The site on this Hanseniaspora Roadblock/LAMTOR2 domain-containing protein poses a mixed chemical problem: a strand offers backbone hydrogen bonds, while the neighboring helix and loops intersperse hydrophobic and polar side chains. The starting binder, an 88-residue miniprotein, meets it with a strand and two helices. All structures and binding effects here are a model's estimates, not measurements.

Target: MSTPTIINAKALHTVFKESIKQHKYYNNSKNLNGIMLLTKTGTLLFNTFDDSKTVSNDILNFISLLIASNYSQEEIVIEKINDKLIGIQSYEINLNLNSNNQQLLYNMCCCNIPDSDLILVYLSKIDQLELGALKMIITTDIDLYTSLYGYKV

Starting binder: VVEVSFDEDSVRVYNEGGVPYKVIDVDLPPVDDGDGDDSDSESLARSAERLKEKLEELNAKGGVKDEAQLRIMRRKAEYIIRLFRRKA

Predicted starting complex, target first:
């Protein structure tokens, strides 16, 4: 299996495009909107989030710390995928744009990359992919991240 | 890649009943607007303060399996609080 070594945001974008391609026909053309890769201590390493005009990197760094904090809690759904234990959490995320009195609404699913200190996060706008679909997509996709298995920070 | 044949209107059905979830709210300041950011940056600083308080509560409860991880996250929260308040 030839997958890119994920060492930068460009490599993560390649995985993002592959994930959309693999799931396009099964999800009735609804789309994954973004991928984030962070550490269990809340450091955002890379992302494909494409709303930089509305959400700054500082905001993404705060969101990453929130995700990592919640992931350390005991409310994790454990699944076994290819002999690896995957801890899964799901959220609805509401980003409130105070300047416009508007909201950006997302479904989010996250899990650990096997045997690593890394958390993988999949995001979809609330009207695109439902939480169950995100869970299925991220668990199916985990084999695209084999270059990160066992990565310790 | 395994090609799986579904009818065109039937994708794998996913429902929220099988997926426990939580709701997270985040207030965003305007991007690259220095004139109107003071209240929005402070709102984010208060949100980061609440996160720091939650991390302190987890430490006080004594159920945390990795105290070093928790300490690192608290330090990051403190840095983020200062960052948002400096933008105010």
């Amino acid at each position: 299996m030839s997958t890119p070594t994920i060492i930068n945001a460009k490599a993560l974008h390649t995985v993002f495009k592959e994930s959309i391609k693999q799931h396009k026909y099964y999800n009735n053309s609804k789309n994954l909107n973004g991928i984030m890769l962070l550490t269990k201590t809340g450091t955002l390493l890379f992302n494909t989030f494409d709303d930089s005009k509305t959400v700054s990197n500082d905001i993404l760094n705060f969101i990453s710390l929130l995700i990592a904090s919640n992931y350390s809690q005991e409310e994790i759904v454990i699944e076994k995928i290819n002999d690896k234990l995957i801890g899964i959490q799901s959220y609805e995320i509401n980003l409130n744009l105070n300047s416009n009195n508007q909201q950006l609404l997302y479904n989010m699913c996250c899990c650990n990359i096997p045997d690593s200190d890394l958390i993988l996060v999949y995001l979809s706008k609330i009207d695109q992919l439902e939480l169950g679909a995100l869970k299925m997509i991220i668990t199916t996709d985990i084999d695209l991240y084999t270059s990160l298995y066992g990565y310790k920070v | 890649v395994v090609e799986v044949s579904f009818d065109e209107d039937s994708v794998r059905v996913y429902n929220e009943g099988g997926v426990p979830y939580k709701v997270i709210d985040v207030d965003l300041p305007p991007v690259d607007d220095g004139d109107g950011d003071d209240s929005d940056s402070e709102s984010l600083a208060r949100s980061a303060e609440r996160l720091k308080e939650k991390l302190e509560e987890l430490n006080a409860k004594g159920g945390v399996k990795d105290e070093a991880q928790l300490r690192i996250m608290r330090r990051k929260a403190e840095y983020i609080i200062r960052l948002f308040r400096r933008k105010a």

Mutations always refer to the binder.

## Mutant 1

V2A/F6M/A48E is predicted to bind less well than the starting design. Loop residues V2 and F6 have no steady contacts, whereas A48 in helix 2 rests against target F62. No reliable pose emerges, plausibly because a larger, charged side chain suits that aromatic surface poorly.

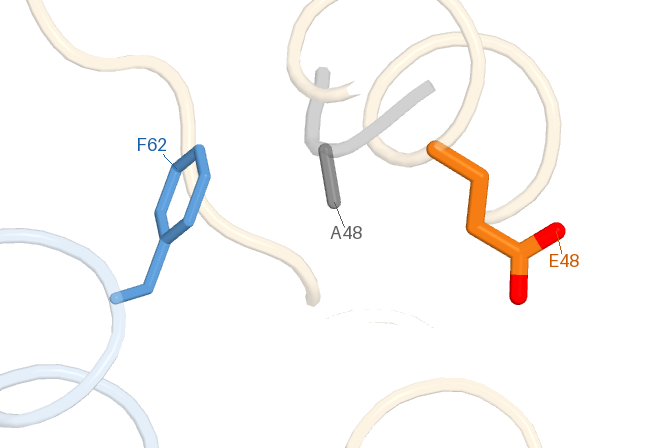
A48E beside target F62, overlaid on the earlier pose, with the old side chain gray, the new one orange and the target blue. The close-ups each come from a single predicted structure, whose polar contacts are dashed; the discussion ignores those that don't recur across predictions.

## Mutant 2

Given L28M/L44F/I72R, binding is expected to fall short of the starting design. Strand residue L28 touches target I59, L95 and L97, helical L44 touches target I59, and helical I72 touches target T41. Reshaping these aliphatic contacts together may spoil the fit, but the pose is too uncertain to tell.

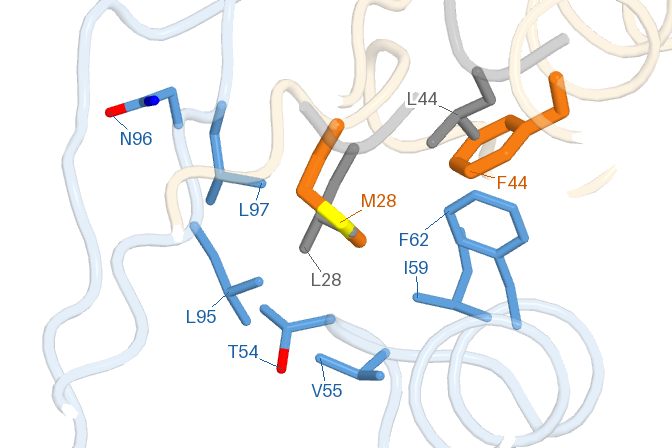
L28M and L44F near target I59, F62, L95 and L97.

## Mutant 3

V31Y/K54L/L55S brings a large predicted loss of affinity and no dependable pose. Loop residue V31 lies against target K53 and T54, where tyrosine may be too bulky. K54 and L55 only graze the target, although serine at 55 could weaken the hydrophobic packing of helix 2.

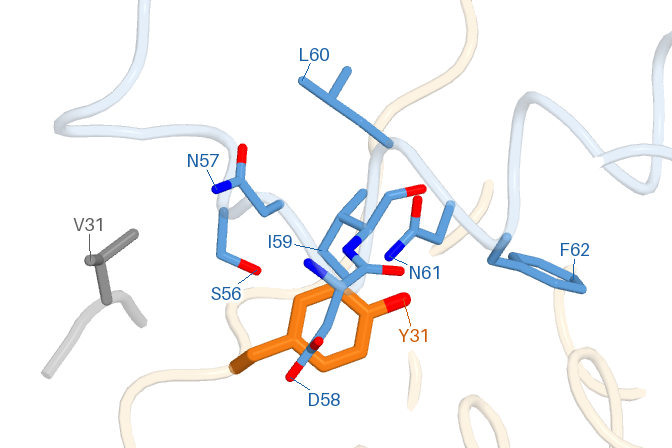
V31Y overlaid on the earlier pose, near target residues S56 to F62.

## Mutant 4

For binding, V11L/K22P/L83R is predicted to be harmful, leaving the pose unresolved. The K22 backbone pairs with target S90 and E92, and proline, lacking an amide hydrogen, could disrupt this pairing. Helical L83 leans on target D58, while V11 makes no lasting contact.

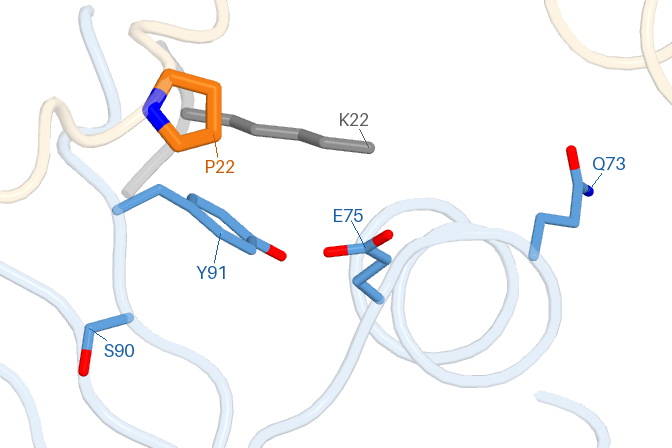
K22P near target S90 and Y91.

## Mutant 5

The prediction places V26S/G63A/K76R below the starting design, without a trustworthy pose. Strand residue V26 covers target F62 and L95, a hydrophobic patch that serine would fill poorly. K76 in helix 3 hydrogen-bonds to target T41 and T43, and G63 sits in a loop off the interface.

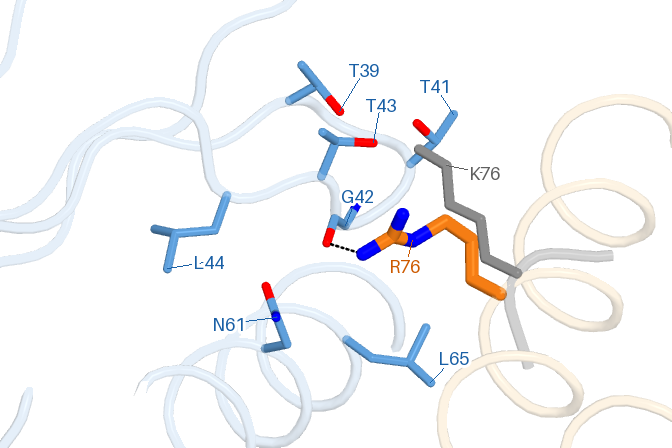
K76R near target T41, T43 and L65.

## Mutant 6

With A48D/L55V/Q69H, binding is expected to fall far short of the starting design, and no clear pose forms. Aspartate again puts charge beside target F62. Histidine may not reproduce the hydrogen bond from Q69 in helix 3 to the target K40 backbone, and valine suits a helix less than leucine does.

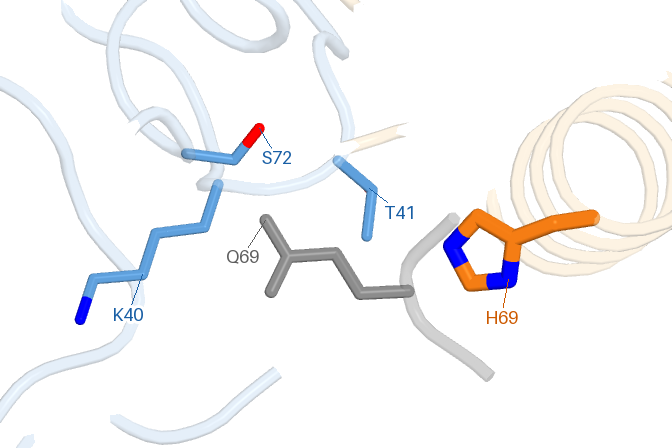
Q69H overlaid on the earlier pose, near target K40, T41 and S72.

## Mutant 7

F6Q/P30E/A48I gives a large computed drop in affinity and an uncertain pose. Loop residues F6 and P30 hardly engage the target. Isoleucine keeps position 48 hydrophobic, so if this mutation is responsible, size or shape also matters against target F62.

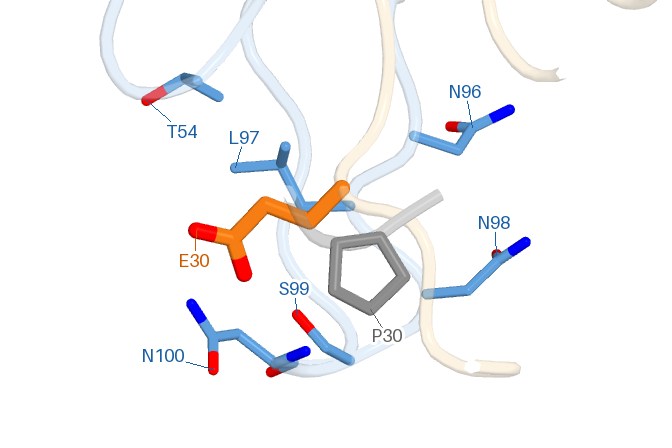
P30E overlaid on the earlier pose, near target N98 and S99.

## Mutant 8

For binding, D25T/M73Q/I80L is predicted to be strongly beneficial, and it is carried forward as the best design so far. In helix 3, M73 makes only packing contacts. Glutamine retains those with target T41, L65 and S69 and adds hydrogen bonds to the target K40 and A68 backbones, so its amide plausibly suits this partly polar pocket.

L80 keeps target L65 but exchanges F62 for N61. On the strand, T25 gives up the hydrogen bond to target N94, which binder D27 picks up. The pose shifts and binder K22 loses its pairing with target E92, so the gain cannot be assigned to one mutation.

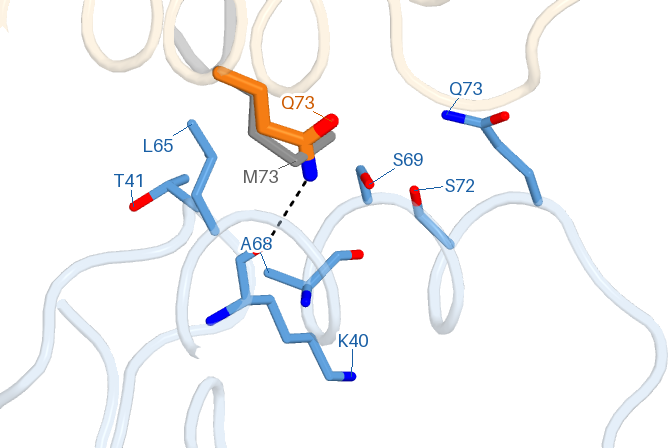
M73Q among target K40, T41, L65, A68 and S69.

## Mutant 9

Modelling places Y21V/D37K/D40E above the best design so far, which it replaces. In helix 2, D40 merely brushes target N98, whereas the longer glutamate hydrogen-bonds to target S56 and lies against I59, despite the like charge of nearby target D58. Loop residue V21 keeps target L131 but loses S90, and position 37 stays out of contact.

The pose moves again, restoring the pairing of binder K22 with target E92 and bringing binder I24 onto target L66. Either these changes or the reach of E40 could explain the gain.

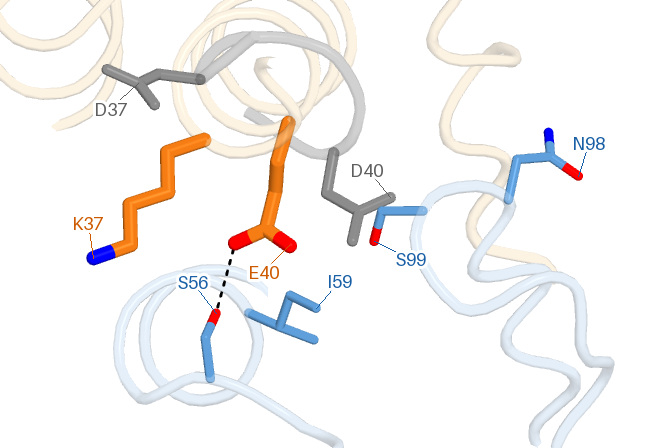
D40E and D37K, with target S56, I59, N98 and S99.

## Mutant 10

Given I24L/L55D/I72L, binding is expected to fall far short of the best design so far, with no settled pose. I24 fits against target L66, Y91 and I93, and its β-branching suits a strand. Leucine may fit less well there or against target T41 at position 72, while aspartate could destabilize helix 2.

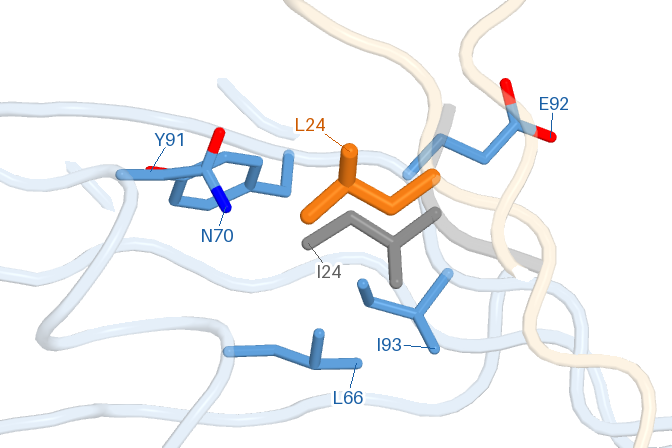
I24L near target L66, Y91 and I93.

## Mutant 11

E16K/G17D/V23I leaves predicted affinity about unchanged and is not kept. In the loop, K16 loses the contact with target G132 that D17 now skims. On the strand, I23 rests on target E92 just as valine does.

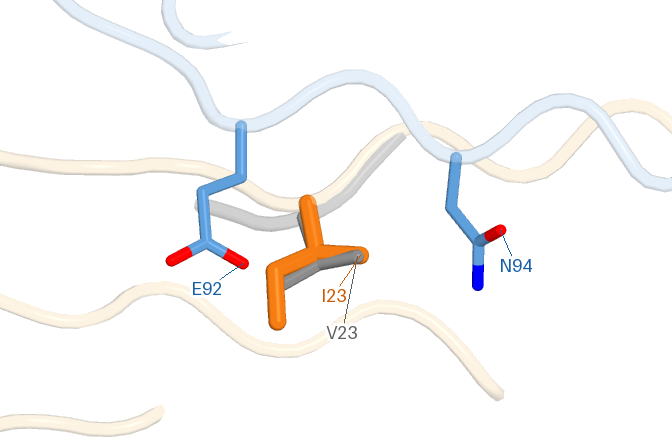
V23I beside target E92 and N94.

## Mutant 12

For binding, D7A/E16N/G18P is predicted to be inconsequential, although the pose shifts. N16 drops the contact with target G132, P18 just reaches target V77, and position 7 remains unengaged. These loop positions appear to contribute little.

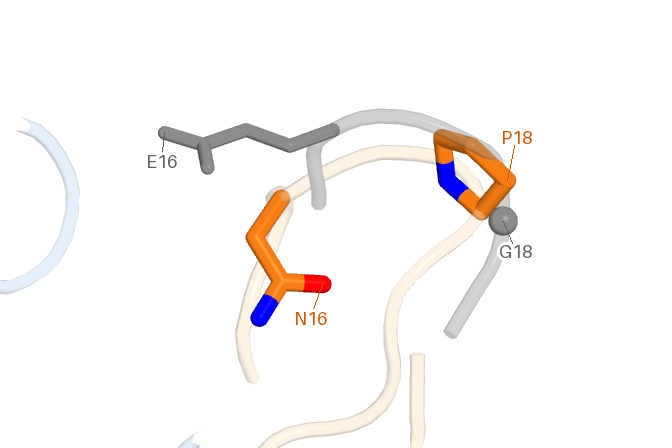
E16N and G18P, with the old binder overlaid on the new pose and no target residue close enough to draw.

## Mutant 13

The prediction puts P29E/S47A/K76R level with the best design so far. A47 preserves the serine's contact with target F62, and E29 grazes target N98. R76 keeps target L65 but loses G42 and the hydrogen bond to T43. The shifted pose may compensate, since binder L28 gains a backbone bond to target N98 and binder F6 reaches target L66.

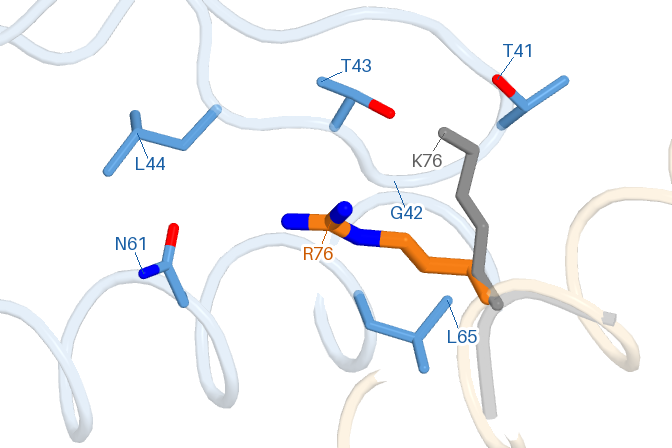
K76R near target G42, T43 and L65.

## Mutant 14

With E16D/P29D/R50L, binding is expected to roughly equal the best design so far. D16 and D29 only skim the target, near G132 and L97 respectively, and helical position 50 stays out of contact. Binder Q69 loses a hydrogen bond to target S72, perhaps offset by new packing from binder F6 and V21.

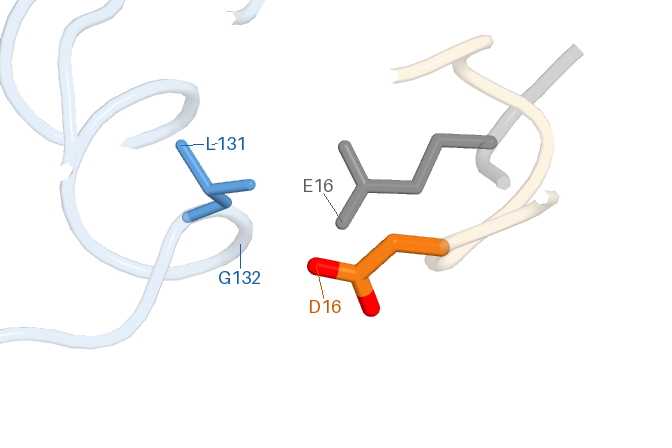
E16D near target L131 and G132, with the old binder overlaid on the new pose.

## Mutant 15

D27Y/A48S/A77V carries a large predicted affinity loss and yields no credible pose. Tyrosine replaces the strand's side-chain hydrogen-bond partner for target N96, serine adds a hydroxyl against target F62, and valine adds bulk near target L65. Any of these could be responsible.

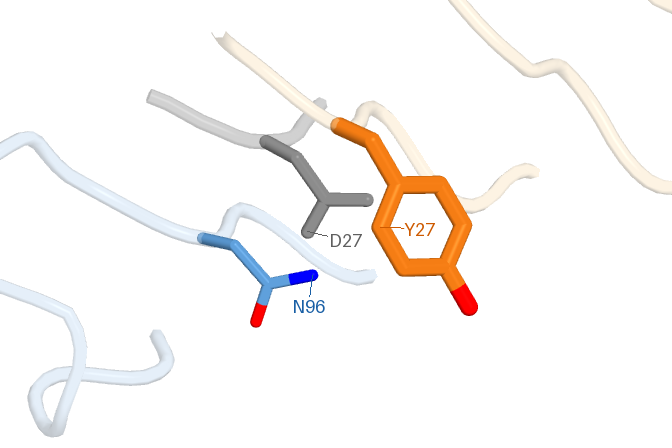
D27Y beside target N96.

## Mutant 16

For binding, F6R/L28K/K87L is predicted to be very harmful, and the pose is undetermined. Lysine puts charge where L28 meets hydrophobic target I59 and L97, and leucine cannot form the salt bridge between K87 in helix 3 and target D58. F6 has no steady contact to lose.

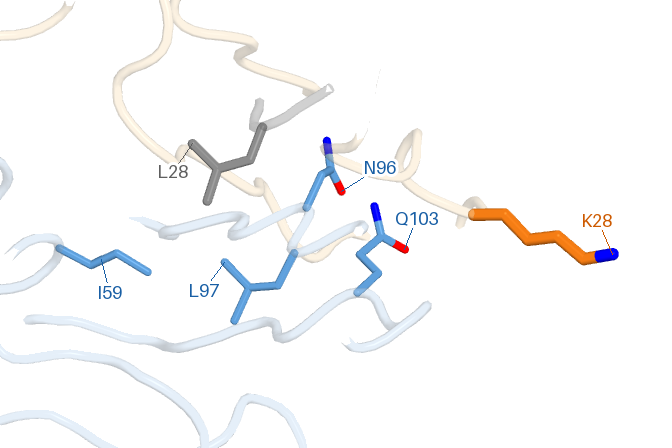
L28K overlaid on the earlier pose, near target I59, N96 and L97.

## Mutant 17

Modelling places T25I/D27N/K76R about level with the best design so far. N27 keeps the hydrogen bond to target N96, suggesting that charge is unnecessary there, while I25 loosens contact with target N94. R76 again loses target T43 at little apparent cost, which points toward the other mutations in mutant 5.

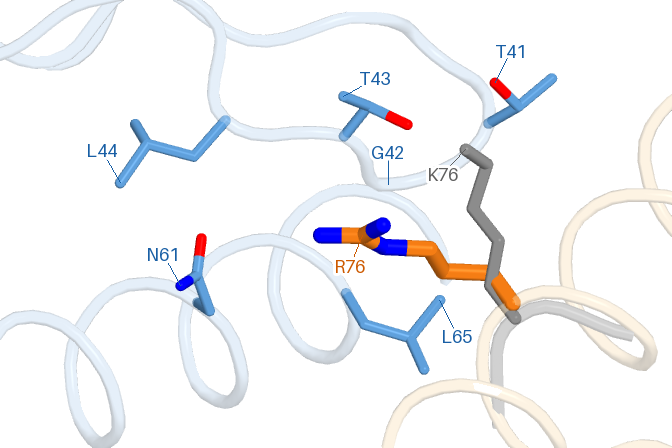
K76R beside target T41, T43 and L65.

## What the target favors

The best design overall is mutant 9, combining D25T/M73Q/I80L with Y21V/D37K/D40E. Its interface is confidently modelled, and it is predicted to bind far better than the start.

Final binder: VVEVSFDEDSVRVYNEGGVPVKVITVDLPPVDDGDGKDSESESLARSAERLKEKLEELNAKGGVKDEAQLRIQRRKAEYLIRLFRRKA

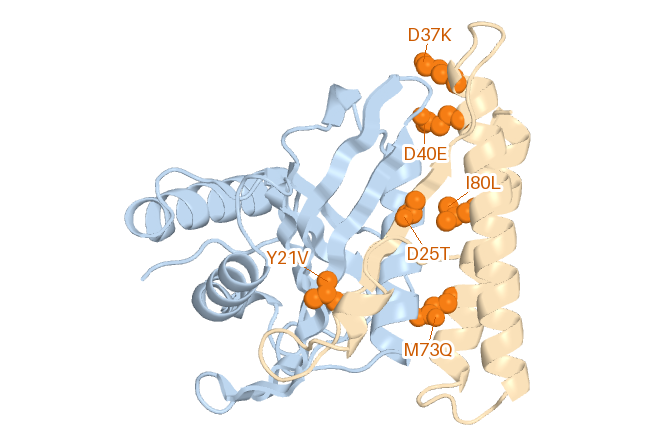
The final complex, with the target pale blue, the binder pale orange and side chains that differ from the start as orange spheres.

The predictions favor a binder strand whose backbone at 22, 24, 26 and 28 pairs with target E92, N94 and N96. Aliphatic I24, V26 and L28 cover the adjacent hydrophobic surface, and aspartate or asparagine at 27 bonds to target N96. Binder L44, A48, L51, L80 and F84 enclose target F62 and L65. Every mutant replacing A48 fares worse, suggesting a need for a small nonpolar side chain.

Around this core, the predictions favor polar side chains with reach: binder Q73 to the target K40 backbone and S72, E40 to target S56, and K87 to target D58. Binder positions 16, 29 and 76 tolerate the substitutions seen in the level mutants. They disfavor proline in the paired strand, polar or charged groups at 26, 28 and 48, and replacing L55. Because mutations always come in groups, each of these preferences remains an inference.